Changing a minibinder against a bacterial DUF488 family protein

The target is a bacterial DUF488 family protein: MAVAVKRAYAPVQAGDGYRVLVDRLWPRGVARDQLGIDEWRREAAPSEGLRRAFHAGAMTWGEFRRAYLAELKARRDELRRLAARARQGRLTLVFAARDERHNNAVVLMQYLKMLGAE

The starting minibinder is: MTLGEMLKEKLKGLIPEDYKKLMEIVFSHVEEEAEDVSPDDLIDLFFQLFSTVKEERSGMSEERAKKIKEIAKEVIKEYANR

This is the structural model for those sequences.
């Protein structure tokens, strides 16, 4: 089994498995059936304040990653259930950010792998 | 040697058996960031991920945890100066 990340604007593929939107906001310009998600898990997204600070350039990537990991730790039990779904089949975390390396979905994928989503 | 391989080798014998799988994940994640962030940020990342490992498992002494962190810090600094 595997956890992956994929931009909301990239084509949906059969191999994506269970698709979870992990942003607080719906991706601009994408219809619901176009996005093809199985779940919108807003509670897994960064807090609004954290999102705004990072998006505005007020935080470095390292600062954001640290703060967001702290938020994820507070929701560990909830996220353990999501990690368990990744053991049933491929889990794809869907996100809107342009930077494919430095975004919330990458941090969440990292955390889920630690909770046993291997 | 990659950063992940250096960490694994230097910490060999200090990682309890029930921690090994989680620590392999930590090493992999730190290695993935090795060329993208400063050495200080890598040390902070290791410490934060290691803290998460300790929360997922109980029974590691404070002394052993401190030694693991000290060695990881030294390895990351050595890697950065290669």

Structures and binding changes alike reflect a model's predictions for each variant, not measurements.

So if I introduce L49I and E55R into the binder, does predicted binding go down? Yes, it drops. In the starting design, L49 rests against the target's M114, and E55, also in helix 3, forms salt bridges with the target's K73 and R76. The candidate cannot be placed reliably, so its contacts are unknown. An arginine facing two positive residues may be repelled, though the reshaped side chain at 49 could also contribute. The starting design remains the incumbent, the one to beat.

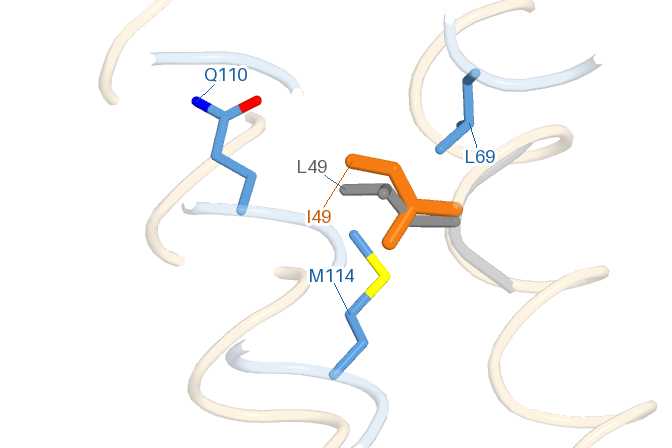
L49I is shown with the old side chain in gray, the new one in orange, and target residues L69, Q110 and M114 in blue. Throughout, dashed lines are the polar contacts of just the one model drawn; some don't hold up in repeat predictions, and the text doesn't count them.

Can you tell me whether H29F with T52V damages the interface? No, the pair is predicted to benefit binding greatly. In helix 2, H29 lies against the target's Q110, while F29 reaches K113 and M114 as well. In helix 3, V52 keeps threonine's contacts with the target's Y111 and M114 and adds K73. Both changes put nonpolar surface beside a methionine, which plausibly improves packing, but their contributions cannot be separated. This candidate becomes the incumbent.

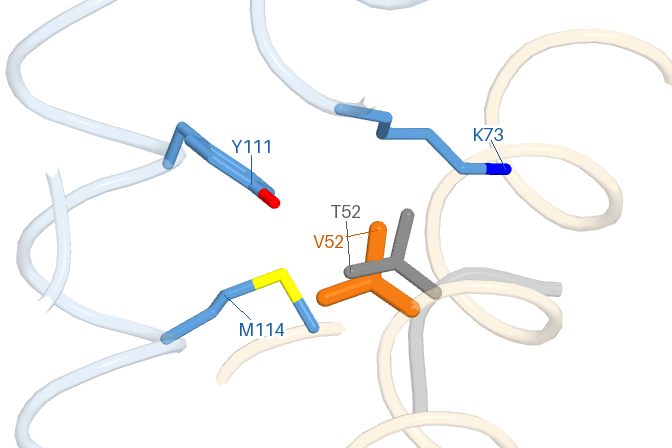
T52V is shown with target residues K73, Y111 and M114.

How would you sum up the effect of I25K and V37D? Enhanced binding is predicted. The binder's I25 only grazes the target, whereas the longer K25 lies along target residues K113 and M114 and hydrogen bonds to the K113 backbone. In a binder loop, V37 brushes the target's W61, while D37 forms a salt bridge with its R65. The binder's F29 also trades the target's K113 for R65, and D36 gains a hydrogen bond to the target's H102. Turning marginal contacts into polar pairings may explain the gain, and both changes join the incumbent.

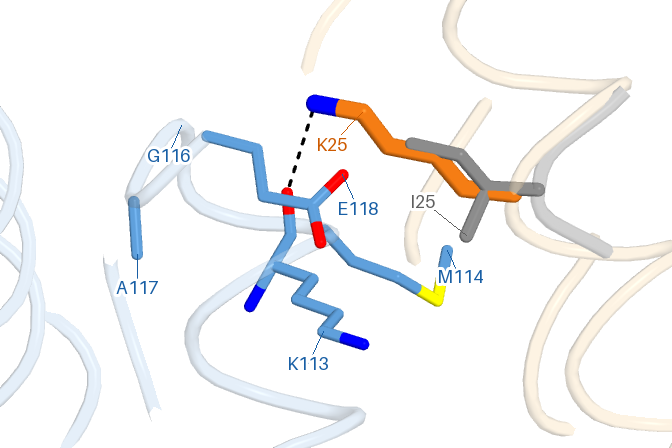
I25K is shown with target residues K113, M114, A117 and E118.

True or false: F29I with E55N strengthens binding. False; predicted binding is essentially unchanged. I29 keeps the contact with the target's Q110 but loses R65, and neutral N55 gives up the salt bridges to the target's K73 and R76. New hydrogen bonds, from binder K25 to the target's A117 backbone and from binder E33 to the target's Q110, may compensate. The bridges at 55 therefore look dispensable in this setting. The incumbent stays.

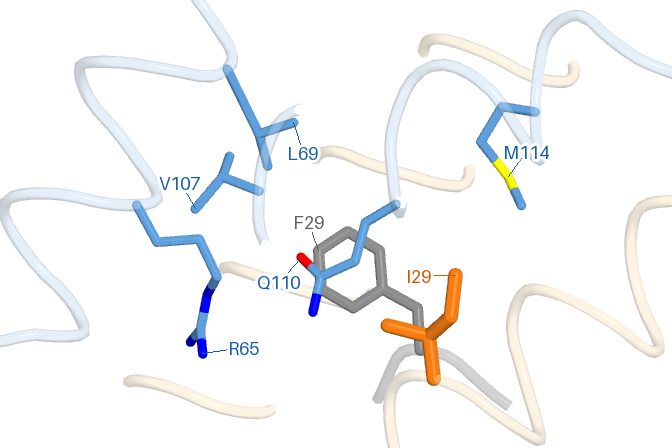
F29I is shown with target residues R65, L69, V107, Q110 and M114.

If I introduce V26R and S51W, does predicted binding fall? Yes, it drops sharply. V26 in helix 2 only skims the target's M114, and S51 in helix 3 hardly meets its K73. The candidate has no dependable bound arrangement. Both replacements are much larger and may crowd their surroundings, so a lightly touching position need not have room to spare. Neither change is kept.

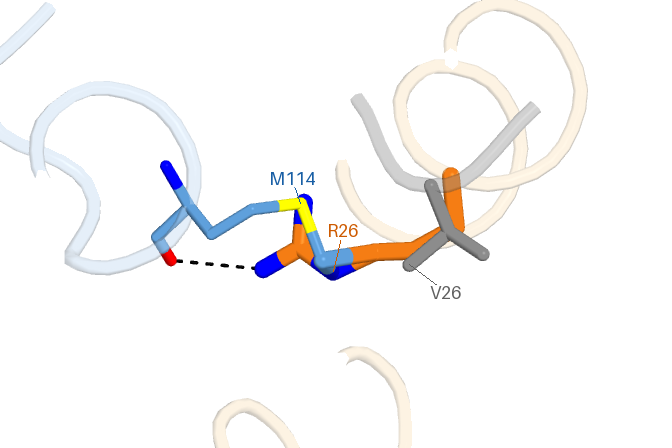
V26R is shown with target residue M114.

Would you say that F29E with I68V damages the interface? Yes, binding is expected to suffer. F29 sits against the target's R65 and Q110, while E29 instead forms a salt bridge with its K113. The binder shifts, and its E33 loses a hydrogen bond to the target's W61. Binder position 68, in helix 4, makes no lasting target contact with either side chain. The new bridge seems a poor trade for the ring's packing, although an effect of I68V on the binder's fold cannot be excluded. The incumbent stands.

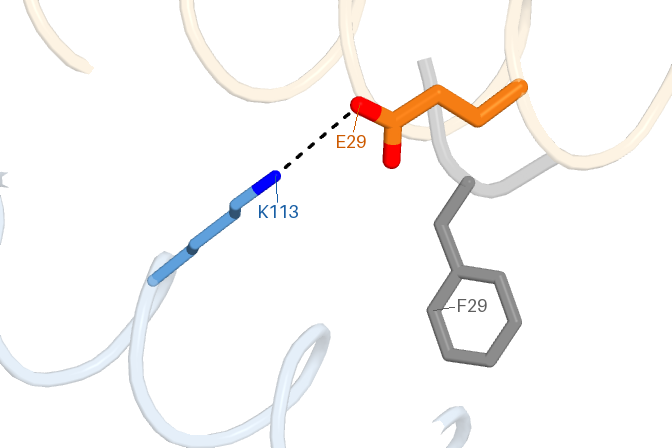
F29E is shown with target residue K113, with the old binder laid onto the new pose.

What is the consequence of L22I and Q48V? Greatly reduced binding is predicted. Position 22 in helix 2 contacts the target's M114 either way. Q48 in helix 3 lies against the target's R66 and L69 and hydrogen bonds to the R66 backbone, but V48 retains only L69. Valine is shorter and has no amide to supply that bond, which makes it the likelier cause. Both changes are dropped.

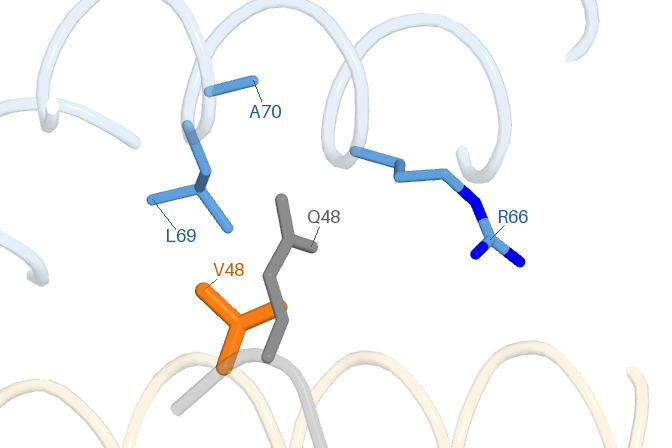
Q48V is shown with target residues R66, L69 and A70.

True or false: D44Q with S51K tightens binding. False; predicted binding gets much weaker. D44 in helix 3 forms a salt bridge with the target's R66, which neutral Q44 scarcely reaches. Further along, K51 puts a positive charge close to the target's K73, where serine makes only a glancing contact. Removing an attraction and adding a repulsion could each hurt on so basic a surface. The incumbent is retained.

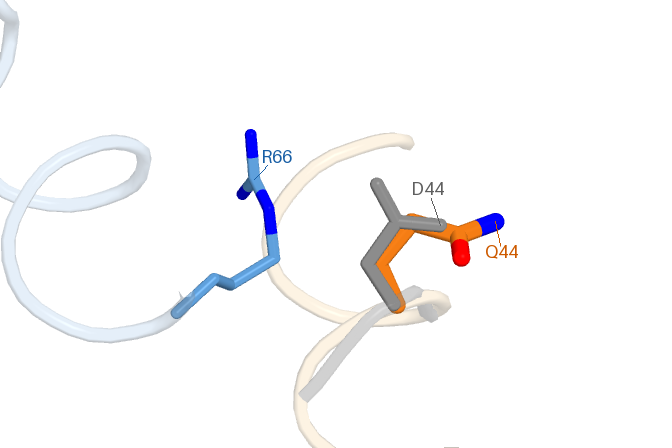
D44Q is shown with target residue R66.

Suppose I introduce Q48I and E56Y: does predicted binding go down? Yes, steeply. In the incumbent, Q48 bonds to the backbone of the target's R66, and E56 in helix 3 pairs with the target's R80. No trustworthy placement emerges for the candidate, but isoleucine's side chain cannot make that hydrogen bond, and tyrosine lacks the charge for that salt bridge. Either loss could matter, and neither change goes forward.

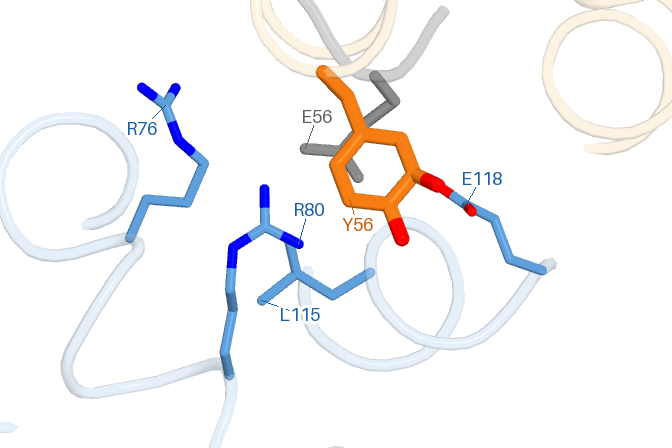
E56Y is shown with target residues R76, R80, L115 and E118.

Can you tell whether K25I and F29H, which restore two starting residues, harm the interface? Yes, binding is predicted to suffer. I25 still touches the target's M114 but loses the hydrogen bond to its K113 backbone. H29 gains a bond to the target's Q110 backbone, yet no longer lies against R65. Since the binder's V52 and D37 are still present, K25 and F29 as a pair appear to make a contribution of their own. The incumbent keeps both.

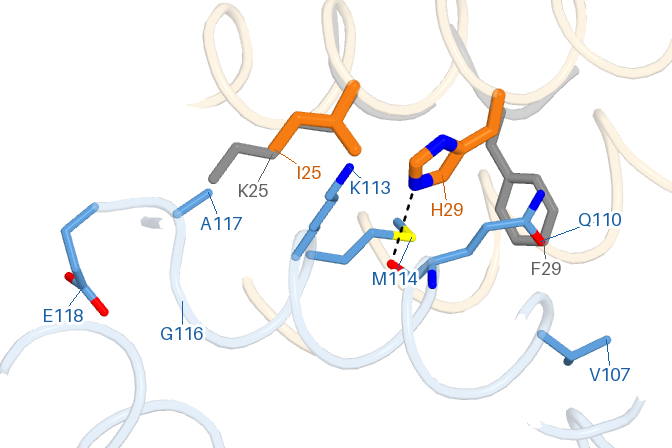
K25I and F29H are shown with target residues including Q110, K113, M114 and A117.

How would you summarise the effect of D41E with Q48I? Predicted binding is much reduced. D41 in helix 3 only brushes the target, while the longer E41 forms a salt bridge with the target's R65. I48 preserves packing against the target's R66 and L69 but lacks the backbone hydrogen bond. The binder shifts, and its E33 loses both its bond to the target's W61 and its packing against R65. Packing alone may be insufficient at 48, or E41 may disturb the arrangement around R65. The incumbent is unchanged.

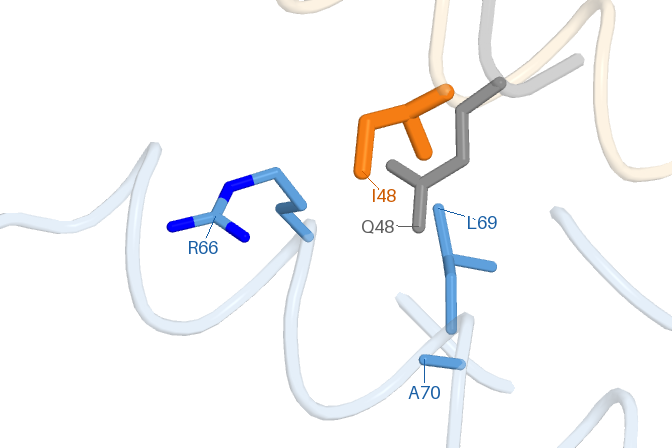
Q48I is shown with target residues R66, L69 and A70.

True or false: F29W with D37E strengthens binding. False; the modelled binding is far weaker. The larger ring of W29 leaves the target's R65 and reaches L69 and V107 while keeping Q110. E37 preserves the salt bridge to the target's R65 and adds a hydrogen bond to W61. Elsewhere, binder E33 stops packing against R65, and binder D36 loses its bond to the target's H102. With gains as well as losses, the contacts do not readily explain so large a fall. The candidate is set aside.

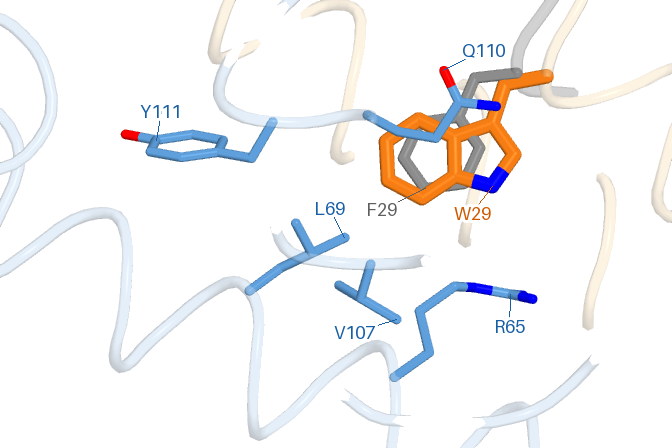
F29W is shown with target residues R65, L69, V107, Q110 and Y111.

So if I combine D41E with Q48G, does predicted binding go down? Yes, it drops a long way. E41 now rests against the target's G62 and makes a backbone hydrogen bond with R65, more than aspartate manages. G48, with no side chain, loses glutamine's hold on the target's R66 and barely reaches L69, and glycine may also loosen helix 3. Position 48 again looks important, although D41E is never tested alone and may share the blame. The incumbent remains.

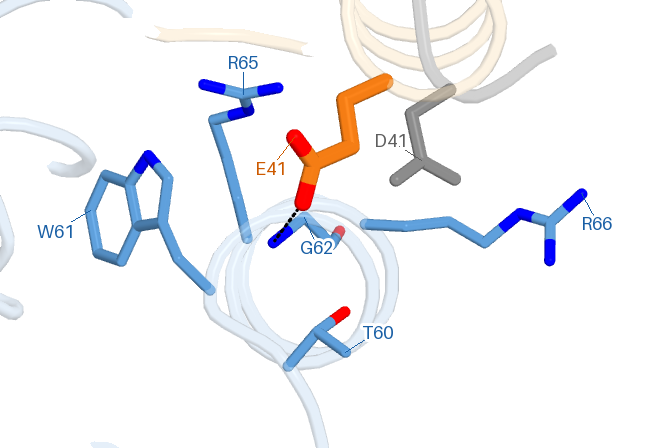
D41E is shown with target residues W61, G62, R65 and R66.

Would you expect E32D with E56V to damage the interface? Yes, binding is predicted to suffer. Position 32 in helix 2 only grazes the target's R101 with either acid, and the shorter one loses a faint touch on Q110. V56 exchanges the salt bridge to the target's R80 for slight contact with M114 and L115. That lost charge pair is the more obvious explanation, though binder K25, F29 and E33 also give up some of their original packing. Neither change is adopted.

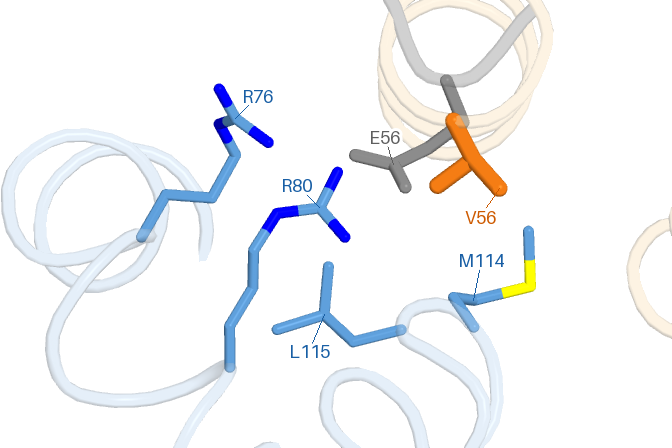
E56V is shown with target residues R76, R80, M114 and L115.

What do D37W and E55D mean for binding? The prediction is a large reduction. The incumbent's D37 pairs with the target's R65, and its E55 with the target's K73 and R76. The candidate's placement is too uncertain to read contacts from. Tryptophan replaces a small acid with a bulky neutral ring, while D55 keeps its charge with less reach. Because the earlier candidate with N55 holds steady, suspicion leans toward D37W, without proof. The incumbent carries on.

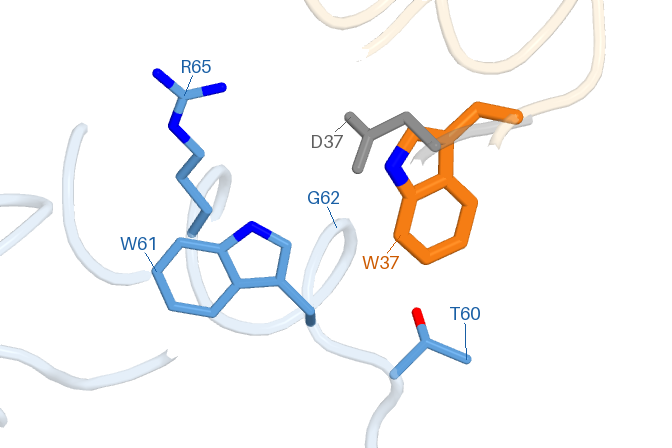
D37W is shown with target residues T60, W61, G62 and R65.

True or false: L45V with E55K improves binding. False; predicted binding gets far weaker. L45 in helix 3 lies against the target's R65, which a shorter valine may fail to reach. K55 would put a positive charge where glutamate pairs with the target's K73 and R76. Both explanations are inferences, since this candidate also lacks a reliable bound structure, and neither change is kept.

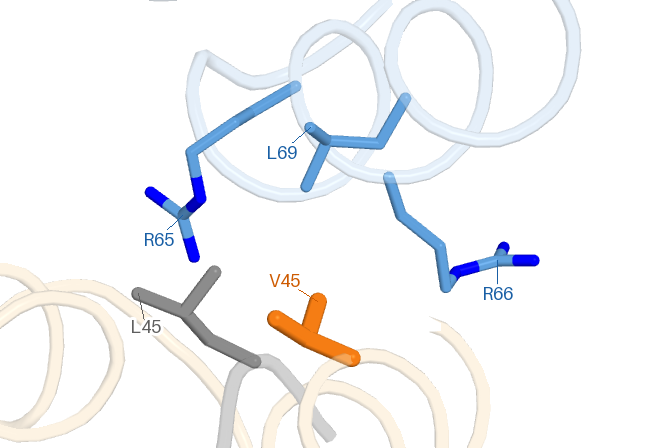
L45V is shown with target residues R65, R66 and L69.

The best design overall carries I25K, H29F, V37D and T52V. Its interface is modelled with confidence, and it is predicted to bind far better than the start. Its sequence is: MTLGEMLKEKLKGLIPEDYKKLMEKVFSFVEEEAEDDSPDDLIDLFFQLFSVVKEERSGMSEERAKKIKEIAKEVIKEYANR

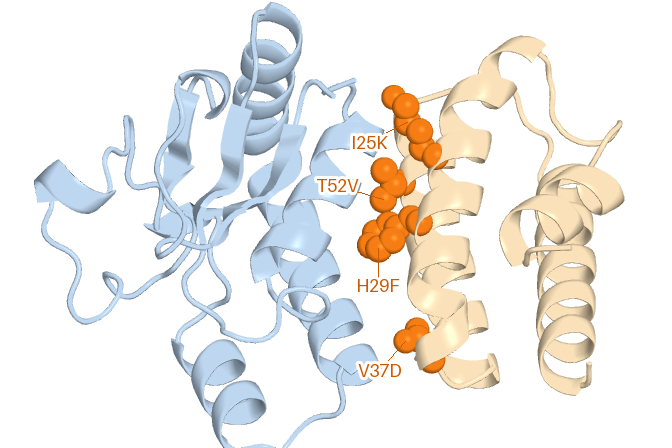
The whole final complex is shown with the target in pale blue, the binder in pale orange, and the side chains that differ from the start as orange spheres.

What, then, does this target want from a binder? The predictions favor acidic side chains facing its many basic ones. Binder E33 and D37 pair with target R65, D36 with target R101, D44 with target R66, E55 with target K73 and R76, and E56 with target R80. Of these, position 55 can take a neutral asparagine, at least alongside I29.

They also favor nonpolar packing, with binder L22, L49 and V52 around the target's M114, and binder L45 and F29 against its R65. Phenylalanine suits position 29 and isoleucine appears tolerable, whereas candidates with histidine, glutamate or tryptophan there fare less well. Two long polar side chains complete the interface by bonding to the target's backbone, K25 at K113 and Q48 at R66, and every candidate that replaces Q48 is predicted to be far worse.

Since the changes all come in pairs, advice on any one position is an inference. Within that limit, the predictions favor keeping glutamine at 48 and the acids at 37, 44 and 56, and avoiding positive charge at 51 and 55 and bulky replacements at 26, 37 and 51.